Client: The target is a bacterial SDR family NAD(P)-dependent oxidoreductase.

Target sequence: MTDFTPKFDLAGKVVLVTGASRGIGRACALACAGSGADVIVGVRNKADGAELVAEIERIGRRALAVQMDATDLATVRKGVADGHAAFGRIDVLVNNVGLGPENLAENVTEEDFDLTVNVNLKGTFFTTQAVGKLMIAQKGGRIINISSQAGTVTLKGEAIYCMTKAAINHLTRCLAA

Starting minibinder: MLIDFKVISENALRKIAKKLNGGREPSDEQMGLVLKFLAKSEPLKGKSAEFDDEDDEELDELIEEIYEEHGETFEEEFERVR

Co-folded model of the target and the binder:
């Protein structure tokens, strides 16, 4: 079979994907591995990454699952450090963690408010900070924050989710300036 | 700037993947391929940090860059993952 060598291959790159156990995060991790990347699989519970790690290894790349629980920032910091120690660099971070309990604004509990803010906003910020410090030391990198339409328009029953996604959009613009 | 920051909404990803999928709803795998492109390519708008899902011209330019950089290989991968 003739191999086509596309421009901008990910060979030699290390990609950290958070929220990688399912959905588009999982799909992104697999796609990056298919293009030659080694992948750090950021998951809330380390066991949830085992299937994806095995699949990436079957592709022929290296992977490591790390715990990154946005409600426990020590795990986020340790997960980033462990992934970096295993591969020596992090070239790309894909931030793909978020939750949005549905409730009308008048029915939102403090518990749901705090959980959503901590996971979506605080977790994203401190994950970005931990990886960004490493990227500054290595003089380069790319950070992609996944947001939603809710950051620019309103969705019924998702007021807190919309607020956190608007904040992520603005934070990303501030960091890029 | 040492770090390239980008934000893209799930809706923008879905719109891009849907356009590439002949107007049909894309799979998570197809959306993941679009994210891979963002991970490895120059930004569509240079220093722009955000891909606006209400700006169809911006999304079409990204689609053109995907085809320009990857051509038949990307199209084959996209169709295979459905």
């Amino acid at each position: 079979m003739t191999d086509f060598t596309p421009k901008f291959d990910l060979a030699g790159k290390v990609v950290l994907v958070t929220g990688a156990s399912r959905g588009i995060g999982r799909a992104c991790a697999l796609a990056c591995a298919g293009s030659g990347a080694d992948v750090i699989v950021g998951v809330r519970n380390k066991a949830d990454g085992a299937e994806l790690v095995a699949e990436i290894e079957r592709i022929g790349r290296r992977a490591l699952a790390v715990q990154m629980d946005a409600t426990d920032l020590a795990t986020v910091r340790k997960g980033v450090a462990d992934g970096h120690a295993a591969f020596g660099r992090i070239d790309v971070l894909v931030n793909n963690v978020g939750l949005g309990p549905e409730n009308l604004a008048e029915n939102v509990t403090e518990e749901d408010f705090d959980l959503t803010v901590n996971v979506n906003l605080k977790g994203t910020f401190f994950t970005t900070q931990a990886v960004g410090k490493l990227m500054i030391a290595q003089k380069g990198g790319r950070i992609i924050n996944i947001s939603s339409q809710a950051g620019t328009v309103t969705l019924k029953g998702e007021a807190i989710y919309c607020m956190t996604k608007a904040a992520i959009n603005h934070l990303t613009r501030c960091l890029a300036a | 700037m040492l770090i390239d920051f980008k934000v893209i909404s799930e809706n923008a990803l879905r719109k891009i993947a849907k356009k590439l999928n002949g107007g049909r709803e894309p799979s998570d795998e197809q959306m993941g391929l679009v994210l891979k492109f963002l991970a490895k390519s120059e930004p569509l708008k240079g220093k722009s940090a955000e891909f606006d899902d209400e700006d169809d011209e911006e999304l079409d330019e990204l689609i053109e860059e995907i085809y320009e950089e990857h051509g038949e290989t990307f199209e084959e991968e996209f169709e295979r993952v459905r």

Consultant: Every structure and every effect on binding discussed here is computed rather than measured.

Client: The first trial is L to M at position 13 of the binder. How does it fare?

Consultant: It is predicted to be tolerated, with no real change. In the binder's first helix, L13 only grazes target I24, while M13 rests against target I146. Binder L35 also gains target V94, and binder D28 loses target I24. These exchanges seem to even out, so the starting design remains the template, the best design so far.

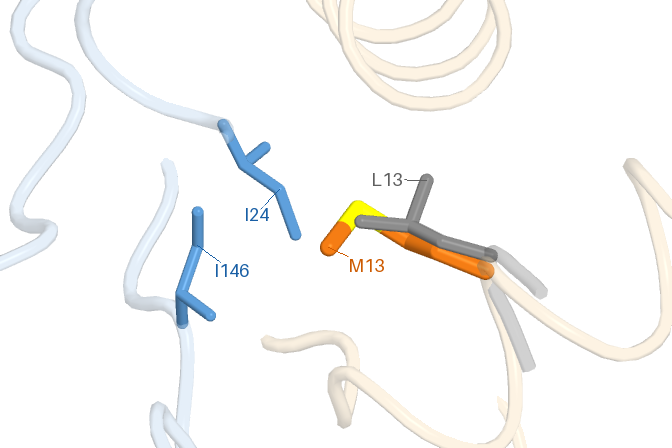
L to M at position 13, with the old side chain in gray, the new one in orange, and target I24 and I146 in blue. The close-ups each come from a single predicted structure, whose polar contacts are dashed; the discussion ignores those that don't recur across predictions.

Client: What about K to F at position 36?

Consultant: This replacement is also predicted to be tolerated, and the template stands. From the second helix, K36 lies against target A31, C32 and S35 and hydrogen bonds to S35. The ring keeps those neighbours and adds target L10, but cannot make the hydrogen bond. Extra nonpolar contact may simply offset the polar loss.

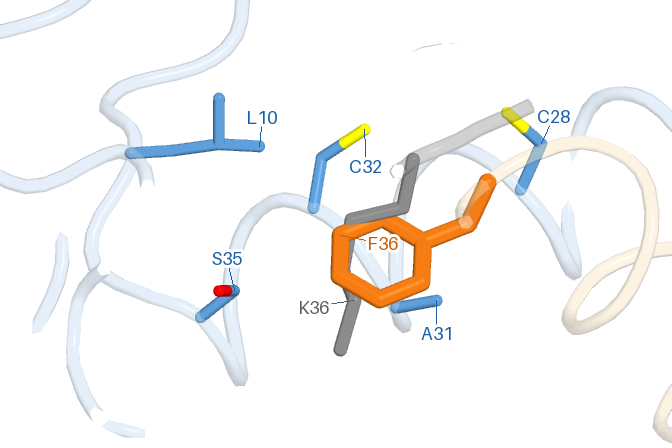
K to F at position 36, with target L10, C28, A31, C32 and S35.

Client: And K to V at position 6?

Consultant: That is predicted to be advantageous, and V6 enters the template. This position in the binder's first strand makes backbone hydrogen bonds to target I143 and N145. Valine preserves them and adds side-chain contact with target I144. Its branched, hydrophobic shape favors strands, which plausibly suits this pairing. Elsewhere, binder E50 gains a salt bridge to target K165, though binder E54 comes near the like-charged target E158.

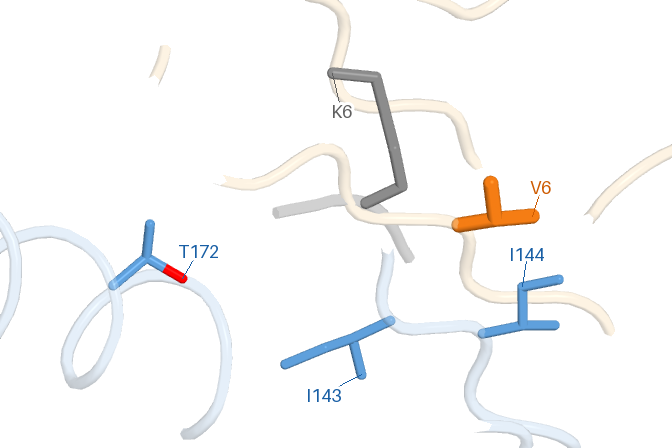
K to V at position 6, with target I143, I144 and T172.

Client: What does G to M at position 32 do?

Consultant: It is predicted to be severely damaging, so glycine stays. G32, in the second helix, just brushes target A27, C28 and A31. With methionine, the binder cannot be placed reliably, leaving no new contacts to interpret. The helices probably approach too closely here to admit a long side chain.

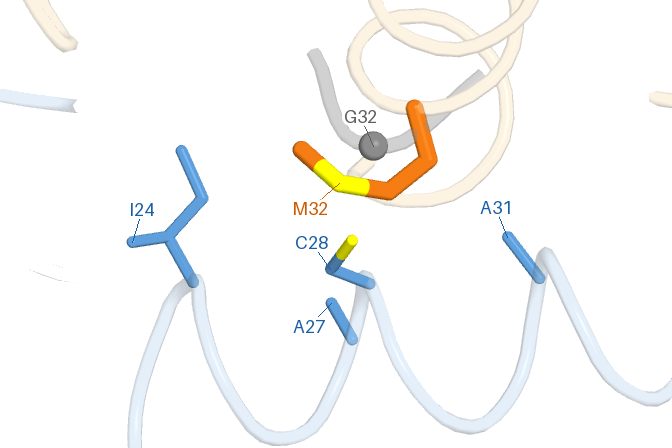
G to M at position 32, with target I24, A27, C28 and A31.

Client: How about E to V at position 50?

Consultant: Valine is predicted to be tolerated but brings no gain, and the template keeps E50. In the second strand, glutamate both touches target K165 and forms a salt bridge with it. Valine retains the contact without the charge, suggesting that the bridge contributes little.

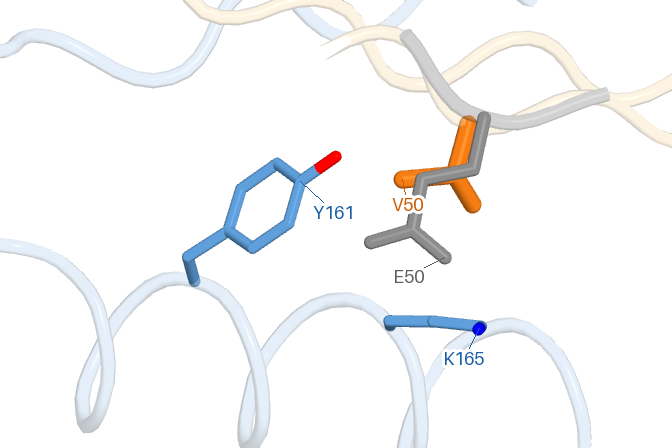
E to V at position 50, with target Y161 and K165.

Client: What happens with L to I at position 2?

Consultant: The replacement is predicted to be neutral and is not carried forward. Either residue in this loop leans on target K139 and makes a backbone hydrogen bond to target G141. A salt bridge appears between binder K40 and target D9, without evident benefit.

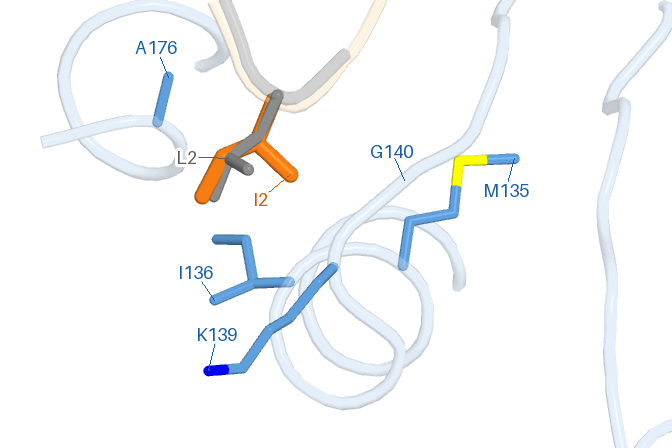
L to I at position 2, with target M135, I136, K139, G140 and A176.

Client: And F to Y at position 37?

Consultant: It is predicted to be tolerated, leaving the template as it is. Neither ring at this second-helix position holds a lasting contact with the target, so the added hydroxyl has no apparent partner there. Binder A39 regains a backbone hydrogen bond to target R142, to little effect.

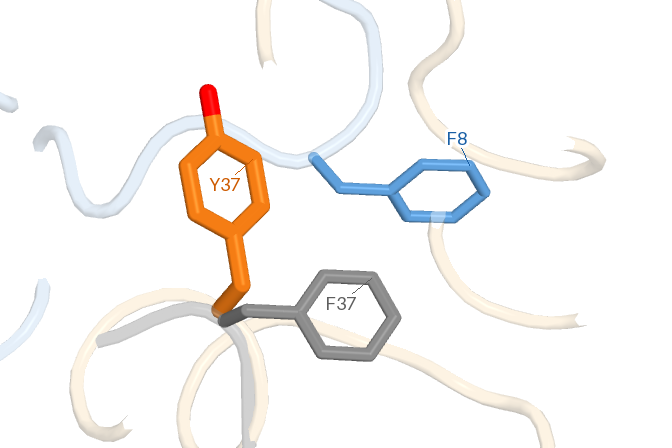
F to Y at position 37, with target F8.

Client: How does A to K at position 49 turn out?

Consultant: This one is predicted to be advantageous, and the template now carries V6 and K49. Neither alanine nor lysine at this second-strand position engages the target consistently, so the contacts do not explain the gain. An effect on the binder's own fold or surface charge is possible.

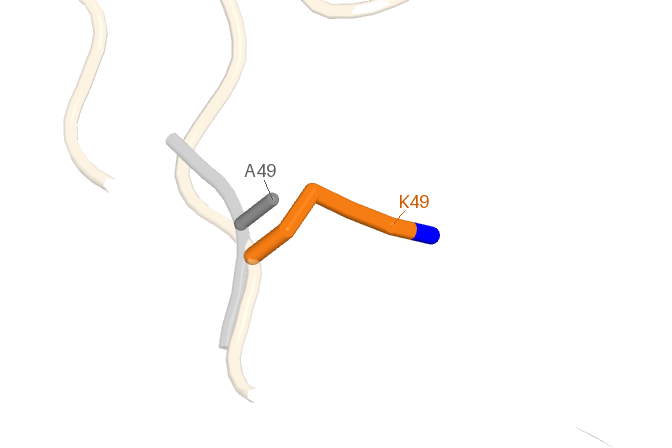
A to K at position 49, with no target residue near enough to be drawn.

Client: What about L to S at position 38?

Consultant: Serine is predicted to be severely damaging, and L38 stays. In the second helix, the leucine's backbone hydrogen bonds to target R142, whereas serine hardly reaches that residue. Binder S41 loses its own backbone bond to R142, and binder K40 and D28 lose contact with target D9 and I24, respectively. New contacts elsewhere do not compensate. Since serine offers the same backbone atoms, the likely inference is that leucine's hydrophobic bulk holds this end of the helix in position.

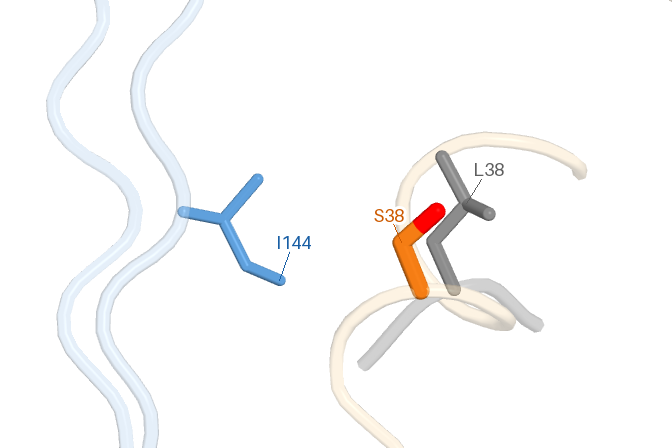
L to S at position 38, with target I144.

Client: What does L to I at position 2 do on the current template?

Consultant: Here it is predicted to be damaging, so L2 is retained. Both residues touch target K139, and isoleucine even restores a backbone hydrogen bond to target G141 that this template lacks at position 2. The contacts leave the loss unexplained. The same replacement is neutral before K49 is added, so an outcome need not transfer between templates.

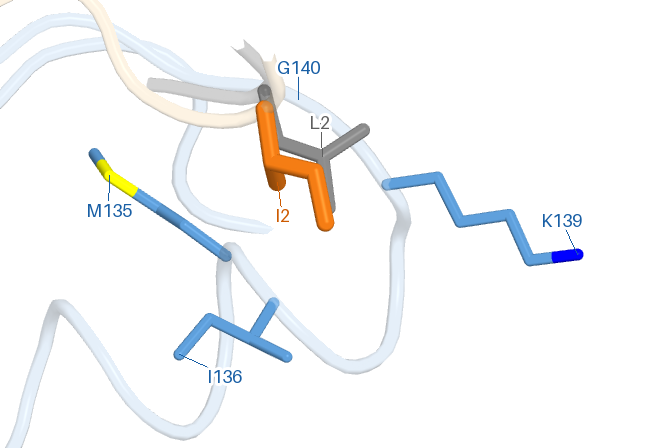
L to I at position 2, with the old binder laid onto the new pose beside target M135, I136, K139 and G140.

Client: And P to K at position 43?

Consultant: It is predicted to be advantageous, and K43 joins V6 and K49 in the template. This loop position has no persistent target contact before or after. The changes are elsewhere: binder F5 meets target T164, binder V7 meets target G157, and binder S48 meets target Y161. Releasing proline's backbone constraint may let the strands settle against that target helix.

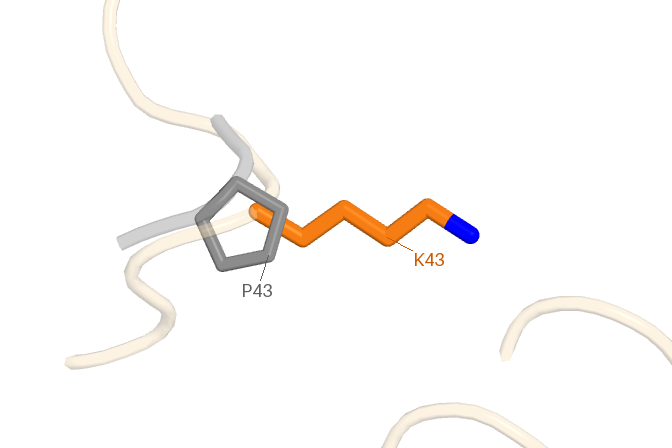
P to K at position 43, with no target residue close enough to show.

Client: How does V to I at position 6 compare?

Consultant: Isoleucine is predicted to be tolerated, with no edge over valine, which stays. It keeps the backbone bonds to target I143 and N145 and the contact with I144, and also reaches target R142. That fits the idea that a branched, hydrophobic strand residue is what counts, with extra size adding little.

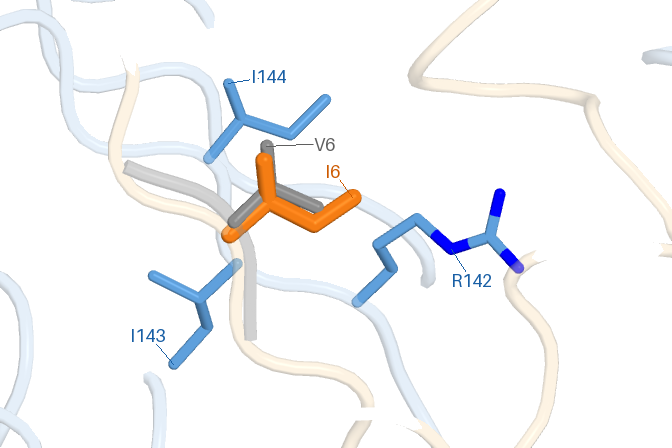
V to I at position 6, with target R142, I143 and I144.

Client: What comes of N to A at position 11?

Consultant: No appreciable change is predicted, and the template keeps N11. Both residues sit against target Q149 from the first helix, so asparagine's amide appears dispensable.

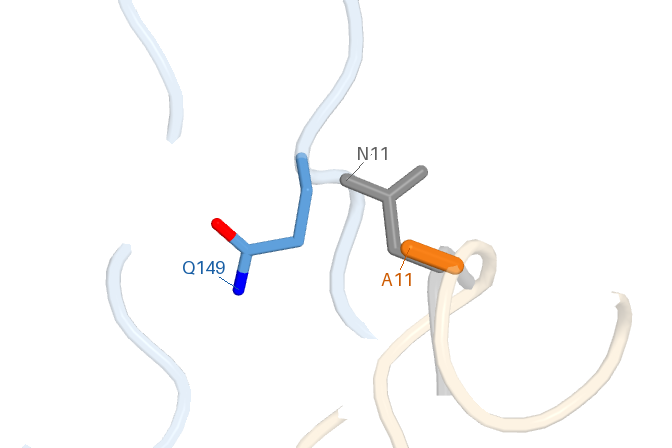
N to A at position 11, with target Q149.

Client: And E to K at position 10?

Consultant: The charge reversal is predicted to be tolerated, though it is not adopted. In the first helix, either residue lies against target I24 and forms a backbone hydrogen bond with target S147. Neither interaction needs a particular charge, which may explain the indifference. Binder V7 loses target G157 at no clear cost.

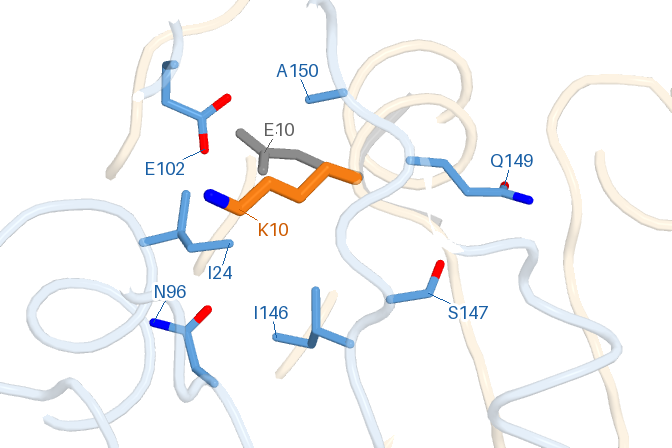
E to K at position 10, with nearby target residues including I24, E102, S147 and Q149.

Client: What about D to E at position 4?

Consultant: That replacement is predicted to be damaging, and D4 remains. Both acids in the first strand make backbone bonds to target G141 and I143, and both contact target R142 and form a salt bridge with it. However, binder F5, V7 and S48 lose the contacts with target T164, G157 and Y161 that accompany K43. The longer side chain may shift the strand as it maintains the bridge.

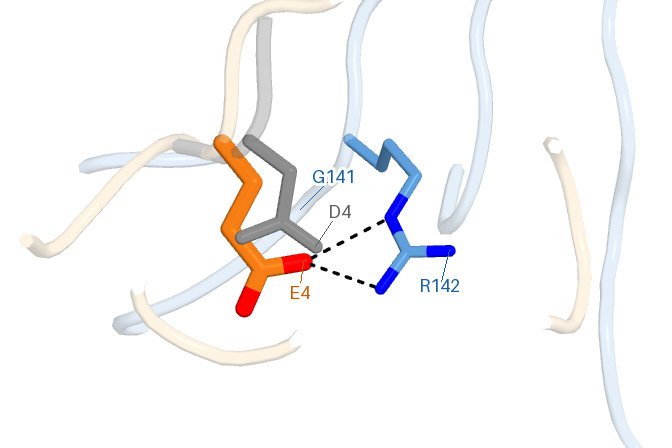
D to E at position 4, with target G141 and R142.

Client: How does T to Y at position 73 fare?

Consultant: It is predicted to be tolerated, and the template is unchanged. T73, in the third helix, touches target P6, while tyrosine finds no stable partner. That contact therefore seems to matter little.

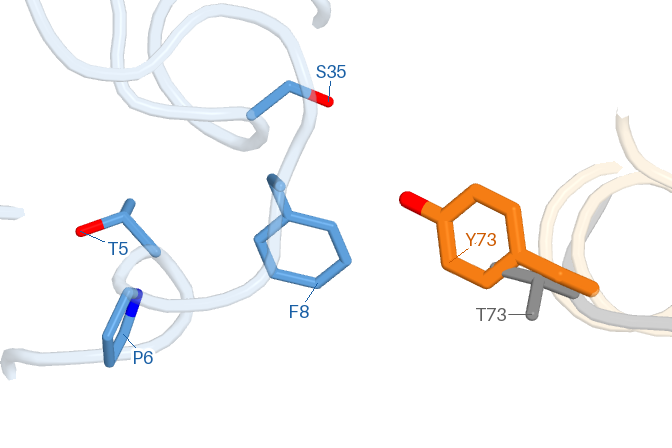
T to Y at position 73, with target T5, P6, F8 and S35.

Client: Which variant ranks highest overall?

Consultant: The one combining K to V at position 6, A to K at position 49 and P to K at position 43. It is predicted to be far better than the start, and its interface is modelled with confidence.

Final sequence: MLIDFVVISENALRKIAKKLNGGREPSDEQMGLVLKFLAKSEKLKGKSKEFDDEDDEELDELIEEIYEEHGETFEEEFERVR

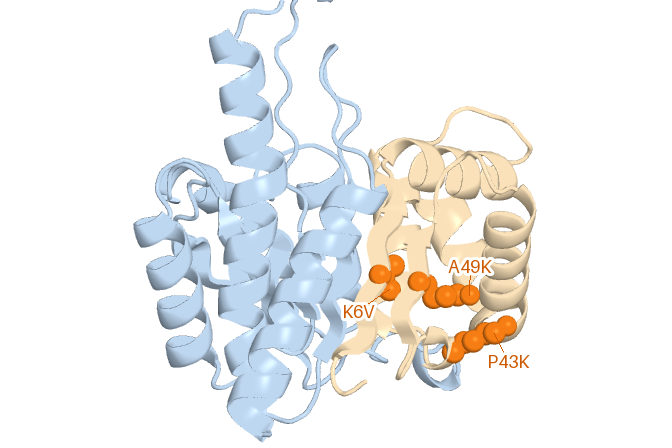
The whole final complex, with the target in pale blue, the binder in pale orange and the side chains that differ from the start as orange spheres.

Client: So what does this target want from a binder?

Consultant: The predictions favor a binder strand whose positions 4, 6 and 8 pair through the backbone with the target's G141 to S147 stretch. They prefer aspartate to glutamate at position 4, facing target R142, and valine or isoleucine at position 6, against target I144. Binder I3, F5, V7 and I8 supply hydrophobic contact, as do M31 and L35 from the second helix, though no trial varies them.

In that helix, the predictions favor tiny glycine at position 32 and hydrophobic leucine at 38. Away from direct contact, they prefer lysine at 43 and 49, while positions 10, 11, 13, 36, 37, 50 and 73 accept the alternatives tried. They argue most strongly against methionine's bulk at 32 and small, polar serine at 38, and also against lengthening the acid at 4 or, depending on the template, placing isoleucine at 2.